# Substitutions in a minibinder against a phasin domain-containing protein

The target is a phasin domain-containing protein from Myxococcota.

Target sequence: MATKKTSQAQHESNGMPFPGLPGMEMFRGMMQAQSERFEKLFTDIERLEQERHERTLSALEDMTQLMKSTLHYQQQLGDQVRRASLEAARKSLEMTTSV

Starting binder sequence: SPAAERAVPELRVSLQEDLAAMEEKKDFYAESGLLSEEDVARNEALFQEVKGRKKGVLDIIALVEETGDSELAEVIKPFNPAWLRLLASQ

Structure prediction before any mutation:
């Protein structure tokens, strides 16, 4: 083990706020990593909220389309029955007047 | 909210009952001889669309009942059984 770190004594004066000192670069790296972790957390939270919002809007759309389709079906059936009933009545009237 | 929680099970039951009643009415007119074959086929196609949409909504209701998602419950609450019965009575 010939790698004695005699240069470490040079860093004992790192009370001076110099950019580029090993302690200062380590501290900035840690602060940047923590900031990136918080940014990722907030991005994940935003994504989850957006997914929940989209699910809620999709549910509203599905409910709306169900109501529209149900009404369309009921109106179509009602129109068909009314037309058929009126045609039957017309034919009955023709029979009673044309014997 | 407690009102929303009660409205969701009522909506599920109402949708199931309305689907059954709608199918019964469809079958009655299909067998009646009153409607043309084309009209019967159109009614069947549109009924299948409505049935599929009701199944999708029943899945949403199941999700609300499973998760307790109160925001989703409030969104579906306006589709209460009274409104669906009014539409079905047309």
């Amino acid at each position: 083990m010939a790698t004695k770190k005699t240069s470490q004594a040079q860093h004992e004066s790192n009370g001076m706020p110099f950019p580029g000192l090993p302690g200062m670069e380590m501290f900035r790296g840690m602060m940047q990593a923590q900031s990136e972790r918080f940014e990722k957390l907030f991005t994940d939270i935003e994504r989850l909220e957006q997914e929940r919002h989209e699910r809620t809007l999709s549910a509203l759309e599905d409910m709306t389309q169900l109501m529209k389709s149900t009404l369309h079906y009921q109106q179509q059936l009602g129109d068909q029955v009314r037309r058929a009933s009126l045609e039957a009545a017309r034919k009955s009237l023709e029979m009673t007047t044309s014997v | 909210s407690p009102a929303a929680e009660r409205a969701v099970p009522e909506l599920r039951v109402s949708l199931q009952e309305d689907l059954a009643a709608m199918e019964e009415k469809k079958d009655f007119y299909a067998e009646s001889g009153l409607l043309s074959e084309e009209d019967v086929a159109r009614n069947e196609a549109l009924f299948q669309e409505v049935k599929g949409r009701k199944k999708g909504v029943l899945d949403i209701i199941a999700l609300v009942e499973e998760t307790g998602d109160s925001e989703l419950a409030e969104v579906i609450k306006p589709f209460n059984p009274a409104w669906l019965r009014l539409l079905a009575s047309q």

All structures and binding outcomes described here are computed predictions, not experimental measurements.

Mutant 1. The binder receives Lys54→Trp/Glu71→Gln/Val75→Phe. Originally, Lys54 rests on target Leu66, Glu71 forms a salt bridge with target Arg52, and Val75 touches target Thr56 and Leu60. The mutant scores level with the starting design, which remains the running best. Trp54 adds a hydrogen bond to target Thr70, Gln71 hydrogen-bonds to Arg52, and Phe75 leaves Leu60. Hydrogen bonds to target Ser69 also disappear, so gains and losses may cancel.

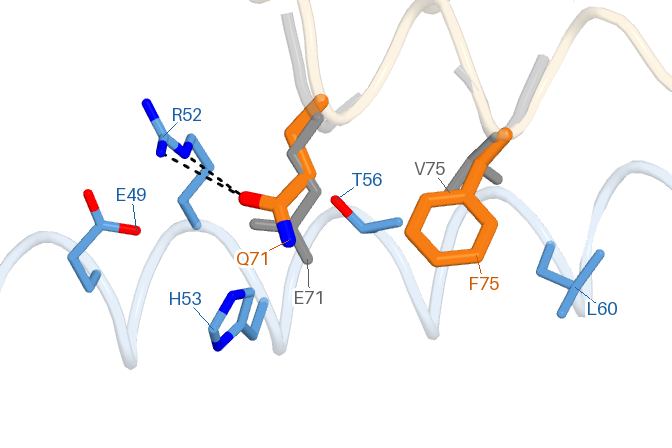
Glu71→Gln/Val75→Phe near target Glu49, Arg52, His53, Thr56 and Leu60, with old side chains gray, new ones orange and target residues blue. Throughout, dashed lines are the polar contacts of just the one model drawn; the description keeps to bonds found in a majority of the models.

Mutant 2. Asn43→His/Glu49→Asp alters two hydrogen-bonding residues in the binder's second helix: Asn43 engages target Gln76 and Gln80, and Glu49 engages target Ser69. The predicted loss is large, and the pair is discarded. The calculation cannot place this mutant reliably. A bulkier ring and a shorter acid could each upset hydrogen-bond geometry, but their effects cannot be separated.

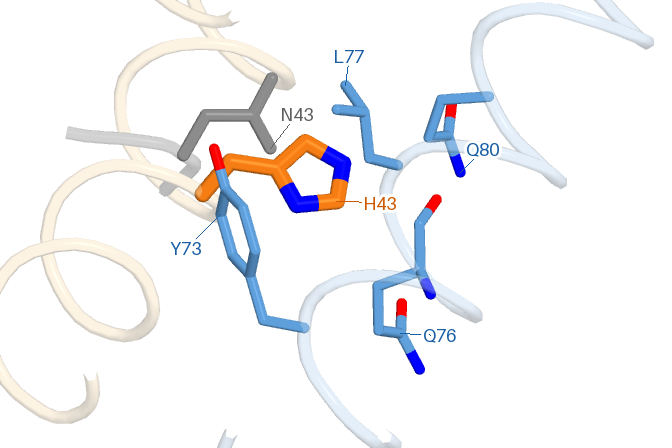
Asn43→His with target Tyr73, Gln76, Leu77 and Gln80.

Mutant 3. Leu46→Phe/Arg53→Trp/Val57→His puts three rings on that helix. Leu46 lies against target His72, Tyr73 and Gln76; Arg53 touches target Gln65 and Leu66 and hydrogen-bonds to Ser69; Val57 meets target Met63 and Leu66. This is a far poorer predicted binder and is dropped. No trustworthy arrangement emerges, perhaps because the rings crowd closely fitted helices.

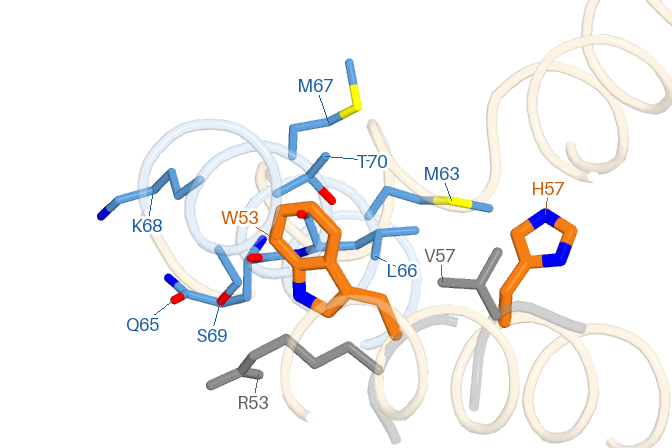
Arg53→Trp/Val57→His laid onto the earlier design's pose, with target Met63, Gln65, Leu66, Met67, Lys68, Ser69 and Thr70.

Mutant 4. In Leu63→Glu/Pro78→Val, the outgoing leucine leans on target Arg55, while the proline, in the binder's third helix, has no lasting target contact. The calculation favors the mutant, which becomes the running best. Glu63 forms a salt bridge with Arg55 as binder Asp69 gives up its own. Val78 has no steady partner, but binder Glu71, Val75 and Ala82 gain contacts with target Thr56, Met63 and Met67, respectively. Either the charge pairing or a more regular helix without proline could contribute.

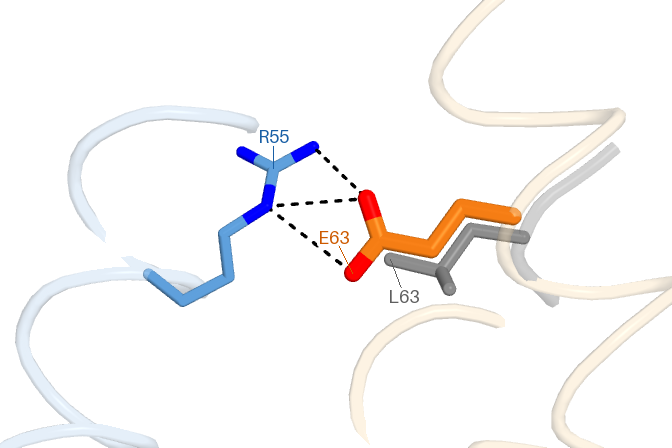
Leu63→Glu beside target Arg55.

Mutant 5. Next comes Arg42→Ser/Lys54→Ile/Pro81→Ala. Arg42 has a backbone hydrogen bond with target Gln76, Lys54 touches target Leu66, and Pro81 makes no consistent contact. The result is a predicted gain, and all three substitutions join the running best. Ser42 hydrogen-bonds to Gln76, Ile54 keeps Leu66, and Ala81 remains without a partner. Binder Phe79 also reaches Leu66, though some packing elsewhere is lost. Isoleucine plausibly suits a leucine neighbor better than charged lysine does, and removing proline may steady the third helix.

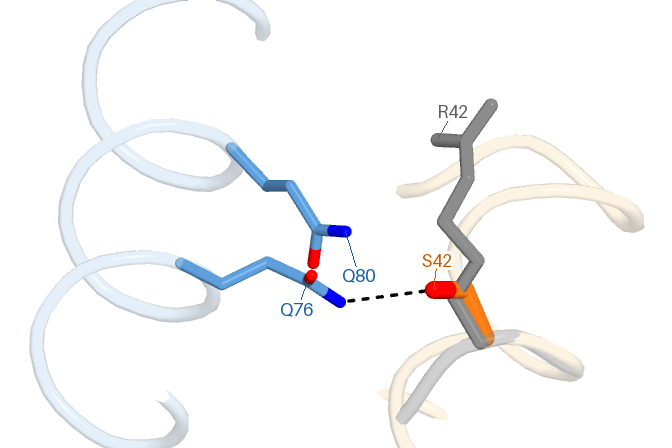
Arg42→Ser with target Gln76 and Gln80.

Mutant 6. Leu34→Asn/Phe47→Met/Leu86→Val replaces three hydrophobic residues: Leu34, in a loop against target Ala84; Phe47, against target Tyr73; and Leu86, against target Met67, Thr70 and Leu71. It scores below the running best and is set aside. Asn34 only grazes Ala84, Met47 retains Tyr73, and Val86 reaches just Met67. Packing on target Leu77 and Val81 also thins, so reduced nonpolar coverage is a likely cause.

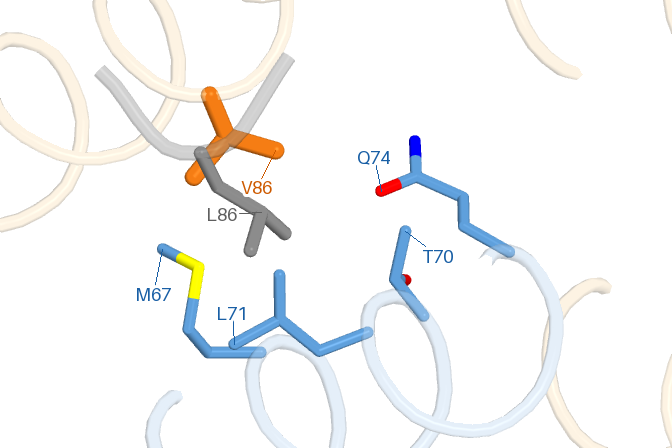
Leu86→Val with target Met67, Thr70, Leu71 and Gln74.

Mutant 7. Lys25→His/Asp69→Lys changes a first-helix lysine lying on target Leu77 and a loop aspartate now paired with target Arg52. The prediction is essentially unchanged, so the running best stands. His25 scarcely reaches Leu77, and Lys69 finds no steady partner. The lost salt bridge seems dispensable, possibly because binder Glu71 also pairs with Arg52.

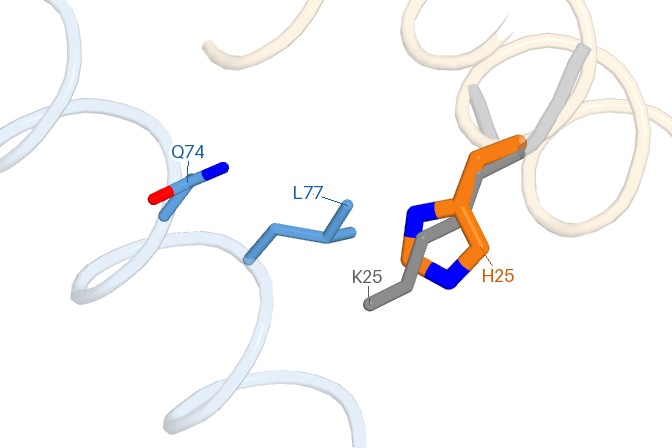
Lys25→His near target Gln74 and Leu77.

Mutant 8. Before Phe47→Leu/Glu63→Tyr, the phenylalanine sits against target Tyr73 and the glutamate pairs with target Arg55. The mutant scores about the same as the running best and is not adopted. Leu47 still meets Tyr73, while Tyr63 both lies along Arg55 and hydrogen-bonds to it. Each new side chain appears to be an adequate stand-in.

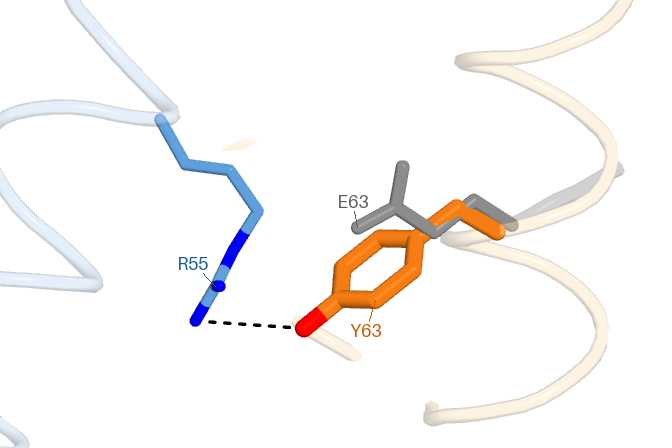
Glu63→Tyr beside target Arg55.

Mutant 9. Asp39→Gln/Val57→Leu/Leu87→Val involves Asp39, which touches target Gln80; Val57, which meets target Met63 and Leu66; and Leu87, which brushes target Gln74. Neither a predicted gain nor a loss follows, and the running best stays. Gln39 keeps Gln80, Leu57 keeps only Met63, and Val87 loses contact. The salt bridge from binder Glu63 to target Arg55 also goes, but new packing on target Ala59 and Met67 may compensate.

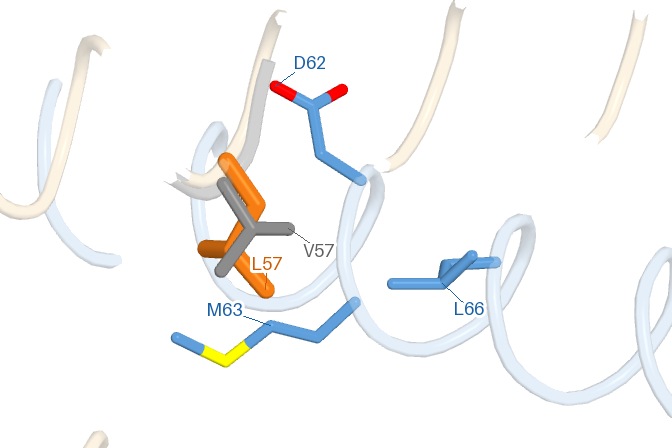
Val57→Leu with target Asp62, Met63 and Leu66.

Mutant 10. Phe47→Trp/Ile60→Ala enlarges the residue facing target Tyr73 and shrinks the one covering target Ala59. The calculation disfavors the pair, and it is dropped. Trp47 still contacts Tyr73, whereas Ala60 hardly reaches Ala59. Two facing alanines probably leave a gap between the helices, although the bulk of tryptophan may also carry a cost.

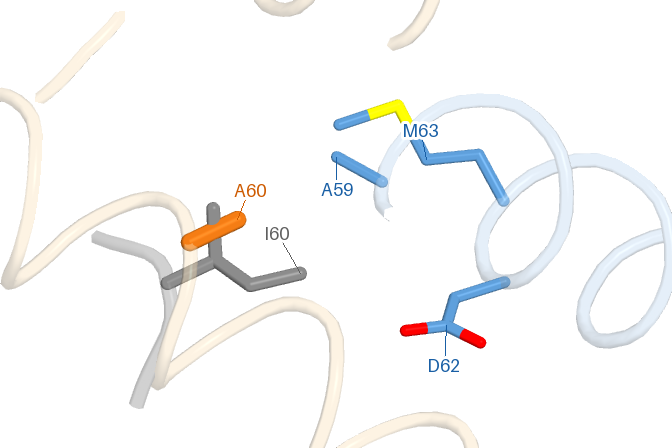
Ile60→Ala with target Ala59, Asp62 and Met63.

Mutant 11. The substitutions are Asn43→Ala/Val57→Arg/Phe79→Asp. Asn43 hydrogen-bonds to target Gln76 and Gln80, while Val57 and Phe79 share target Met63 and Leu66, with Phe79 also covering Met67. The mutant scores far below the running best and is rejected. There is no dependable model of its contacts. Burying charges against a nonpolar patch is likely costly, and alanine cannot supply asparagine's side-chain hydrogen bonds.

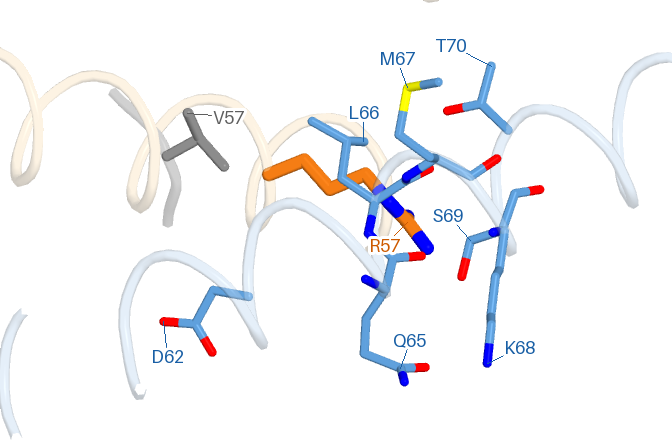
Val57→Arg laid onto the earlier design's pose, with target Asp62, Gln65, Leu66, Met67, Lys68, Ser69 and Thr70.

Mutant 12. In Lys26→Tyr/Glu63→Asp/Ala82→Tyr, the original Lys26 and Ala82 only skim target Tyr73 and Met67, respectively, and Glu63 pairs with target Arg55. Predicted binding holds steady, and nothing is carried forward. Both tyrosines remain marginal contacts, and the shorter Asp63 no longer holds Arg55. This suggests that the salt bridge is optional, though added packing on Tyr73 could mask its loss.

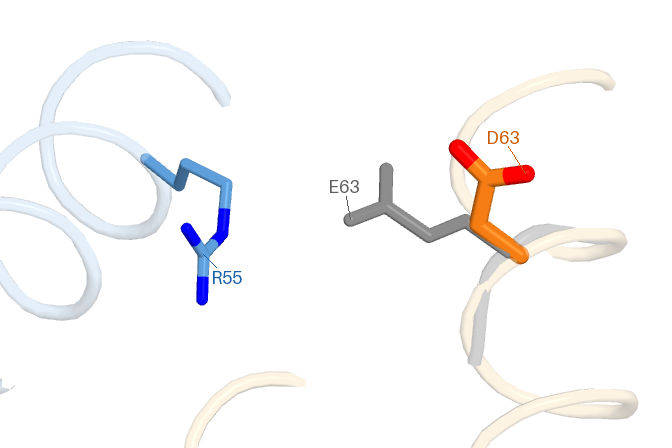
Glu63→Asp beside target Arg55.

Mutant 13. Ile60→Tyr/Asp69→Glu lengthens the residue on target Ala59 and the acid paired with target Arg52. The calculation has no clear preference, leaving the running best in place. Tyr60 spreads over target Arg55, Ala59 and Asp62, hydrogen-bonding to the last, and Glu69 keeps the salt bridge while adding packing. These richer contacts do not explain the flat outcome.

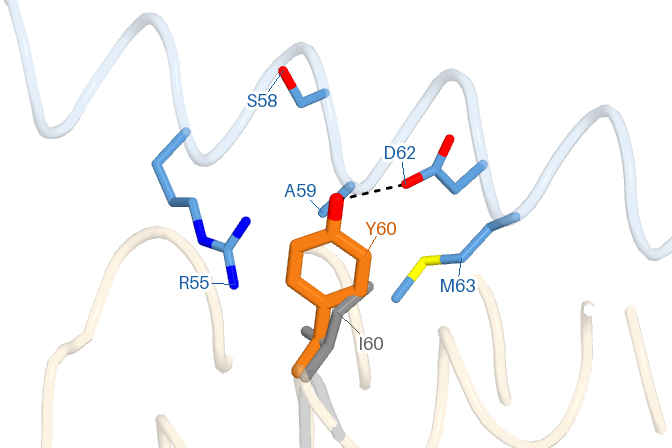
Ile60→Tyr with target Arg55, Ser58, Ala59, Asp62 and Met63.

Mutant 14. The binder takes Tyr29→Phe/Glu71→Gln/Ala82→Ile. Tyr29 covers target Leu77 and Val81, Glu71 pairs with target Arg52 and hydrogen-bonds to His53 and Thr56, and Ala82 grazes target Met67. The mutant is a comparable predicted binder and is not retained. Phe29 keeps both partners, suggesting that the hydroxyl matters little. Gln71 hydrogen-bonds to Arg52 and Thr56, and the firmer contact of Ile82 with Met67 may offset the lost charge pairing.

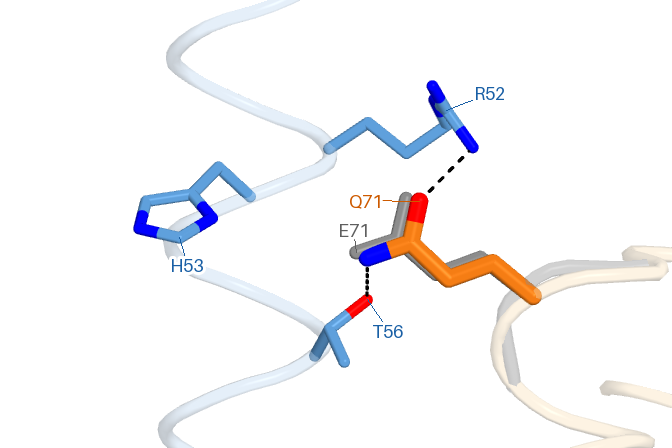
Glu71→Gln with target Arg52, His53 and Thr56.

Mutant 15. Phe47→Tyr/Glu71→Phe/Phe79→Pro alters the ring on target Tyr73, the acid engaging target Arg52, His53 and Thr56, and the ring on target Met63, Leu66 and Met67. A predicted loss rules it out. Tyr47 keeps its partner, but Phe71 merely rests on Arg52 and Pro79 misses Leu66. Lost polar bonds, reduced packing and a proline within the third helix are all plausible causes.

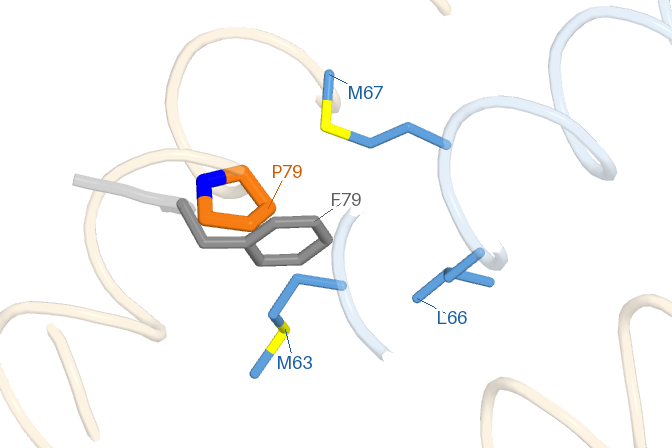
Phe79→Pro with target Met63, Leu66 and Met67.

Mutant 16. In Asp39→Glu/Asn43→Arg/Phe79→Leu, Asp39 starts against target Gln80, Asn43 bonded to target Gln76 and Gln80, and Phe79 over target Met63, Leu66 and Met67. The mutant is a poorer predicted binder than the running best and is discarded. Glu39 gains a salt bridge with target Arg83, and Arg43 hydrogen-bonds to target Tyr73 instead of the glutamines. Leu79 misses Leu66, and the binder's loop loses contacts with target Val81 and Ala84. These losses apparently outweigh the new salt bridge.

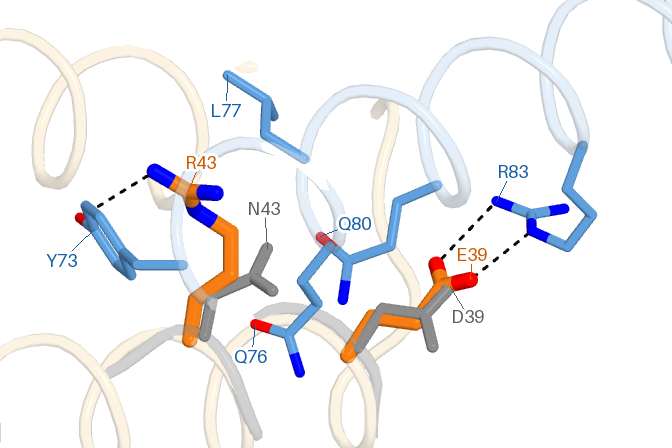
Asp39→Glu/Asn43→Arg with target Tyr73, Gln76, Leu77, Gln80 and Arg83.

The best design overall is mutant 5, which carries Arg42→Ser/Lys54→Ile/Leu63→Glu/Pro78→Val/Pro81→Ala and is a far better predicted binder than the starting design.

Final binder sequence: SPAAERAVPELRVSLQEDLAAMEEKKDFYAESGLLSEEDVASNEALFQEVKGRIKGVLDIIAEVEETGDSELAEVIKVFNAAWLRLLASQ

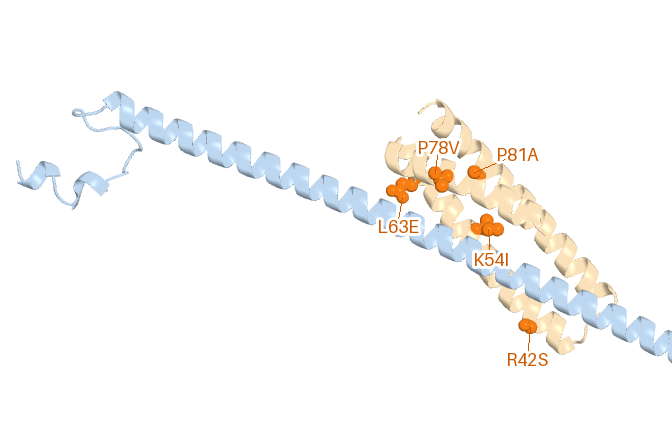
The final complex, with the target pale blue, the binder pale orange and side chains that differ from the start shown as orange spheres.

Against this target, the predictions favor a binder that covers the nonpolar helical surface with nonpolar side chains. Binder Ile54, Val57, Phe79, Trp83 and Leu86 enclose the patch around target Met63, Leu66 and Met67. Leu46 and Phe47 meet target Tyr73, while Tyr29, Leu34 and Leu35 cover target Leu77, Val81 and Ala84. Leucine appears acceptable at binder positions 47 and 57, and position 60 seems to need more bulk than alanine. Both predicted gains include removing a proline from the third helix, although neither isolates that change.

Among polar contacts, the predictions favor keeping binder Asn43 against target Gln76 and Gln80, and glutamate or glutamine at binder position 71 near target Arg52. Salt bridges from binder positions 63 and 69 look optional. Every mutant that replaces Asn43 or Phe79, or puts histidine or arginine at position 57, is disfavored by the calculation. Those substitutions always come with others, so their individual costs are uncertain, but they are the first ones to avoid.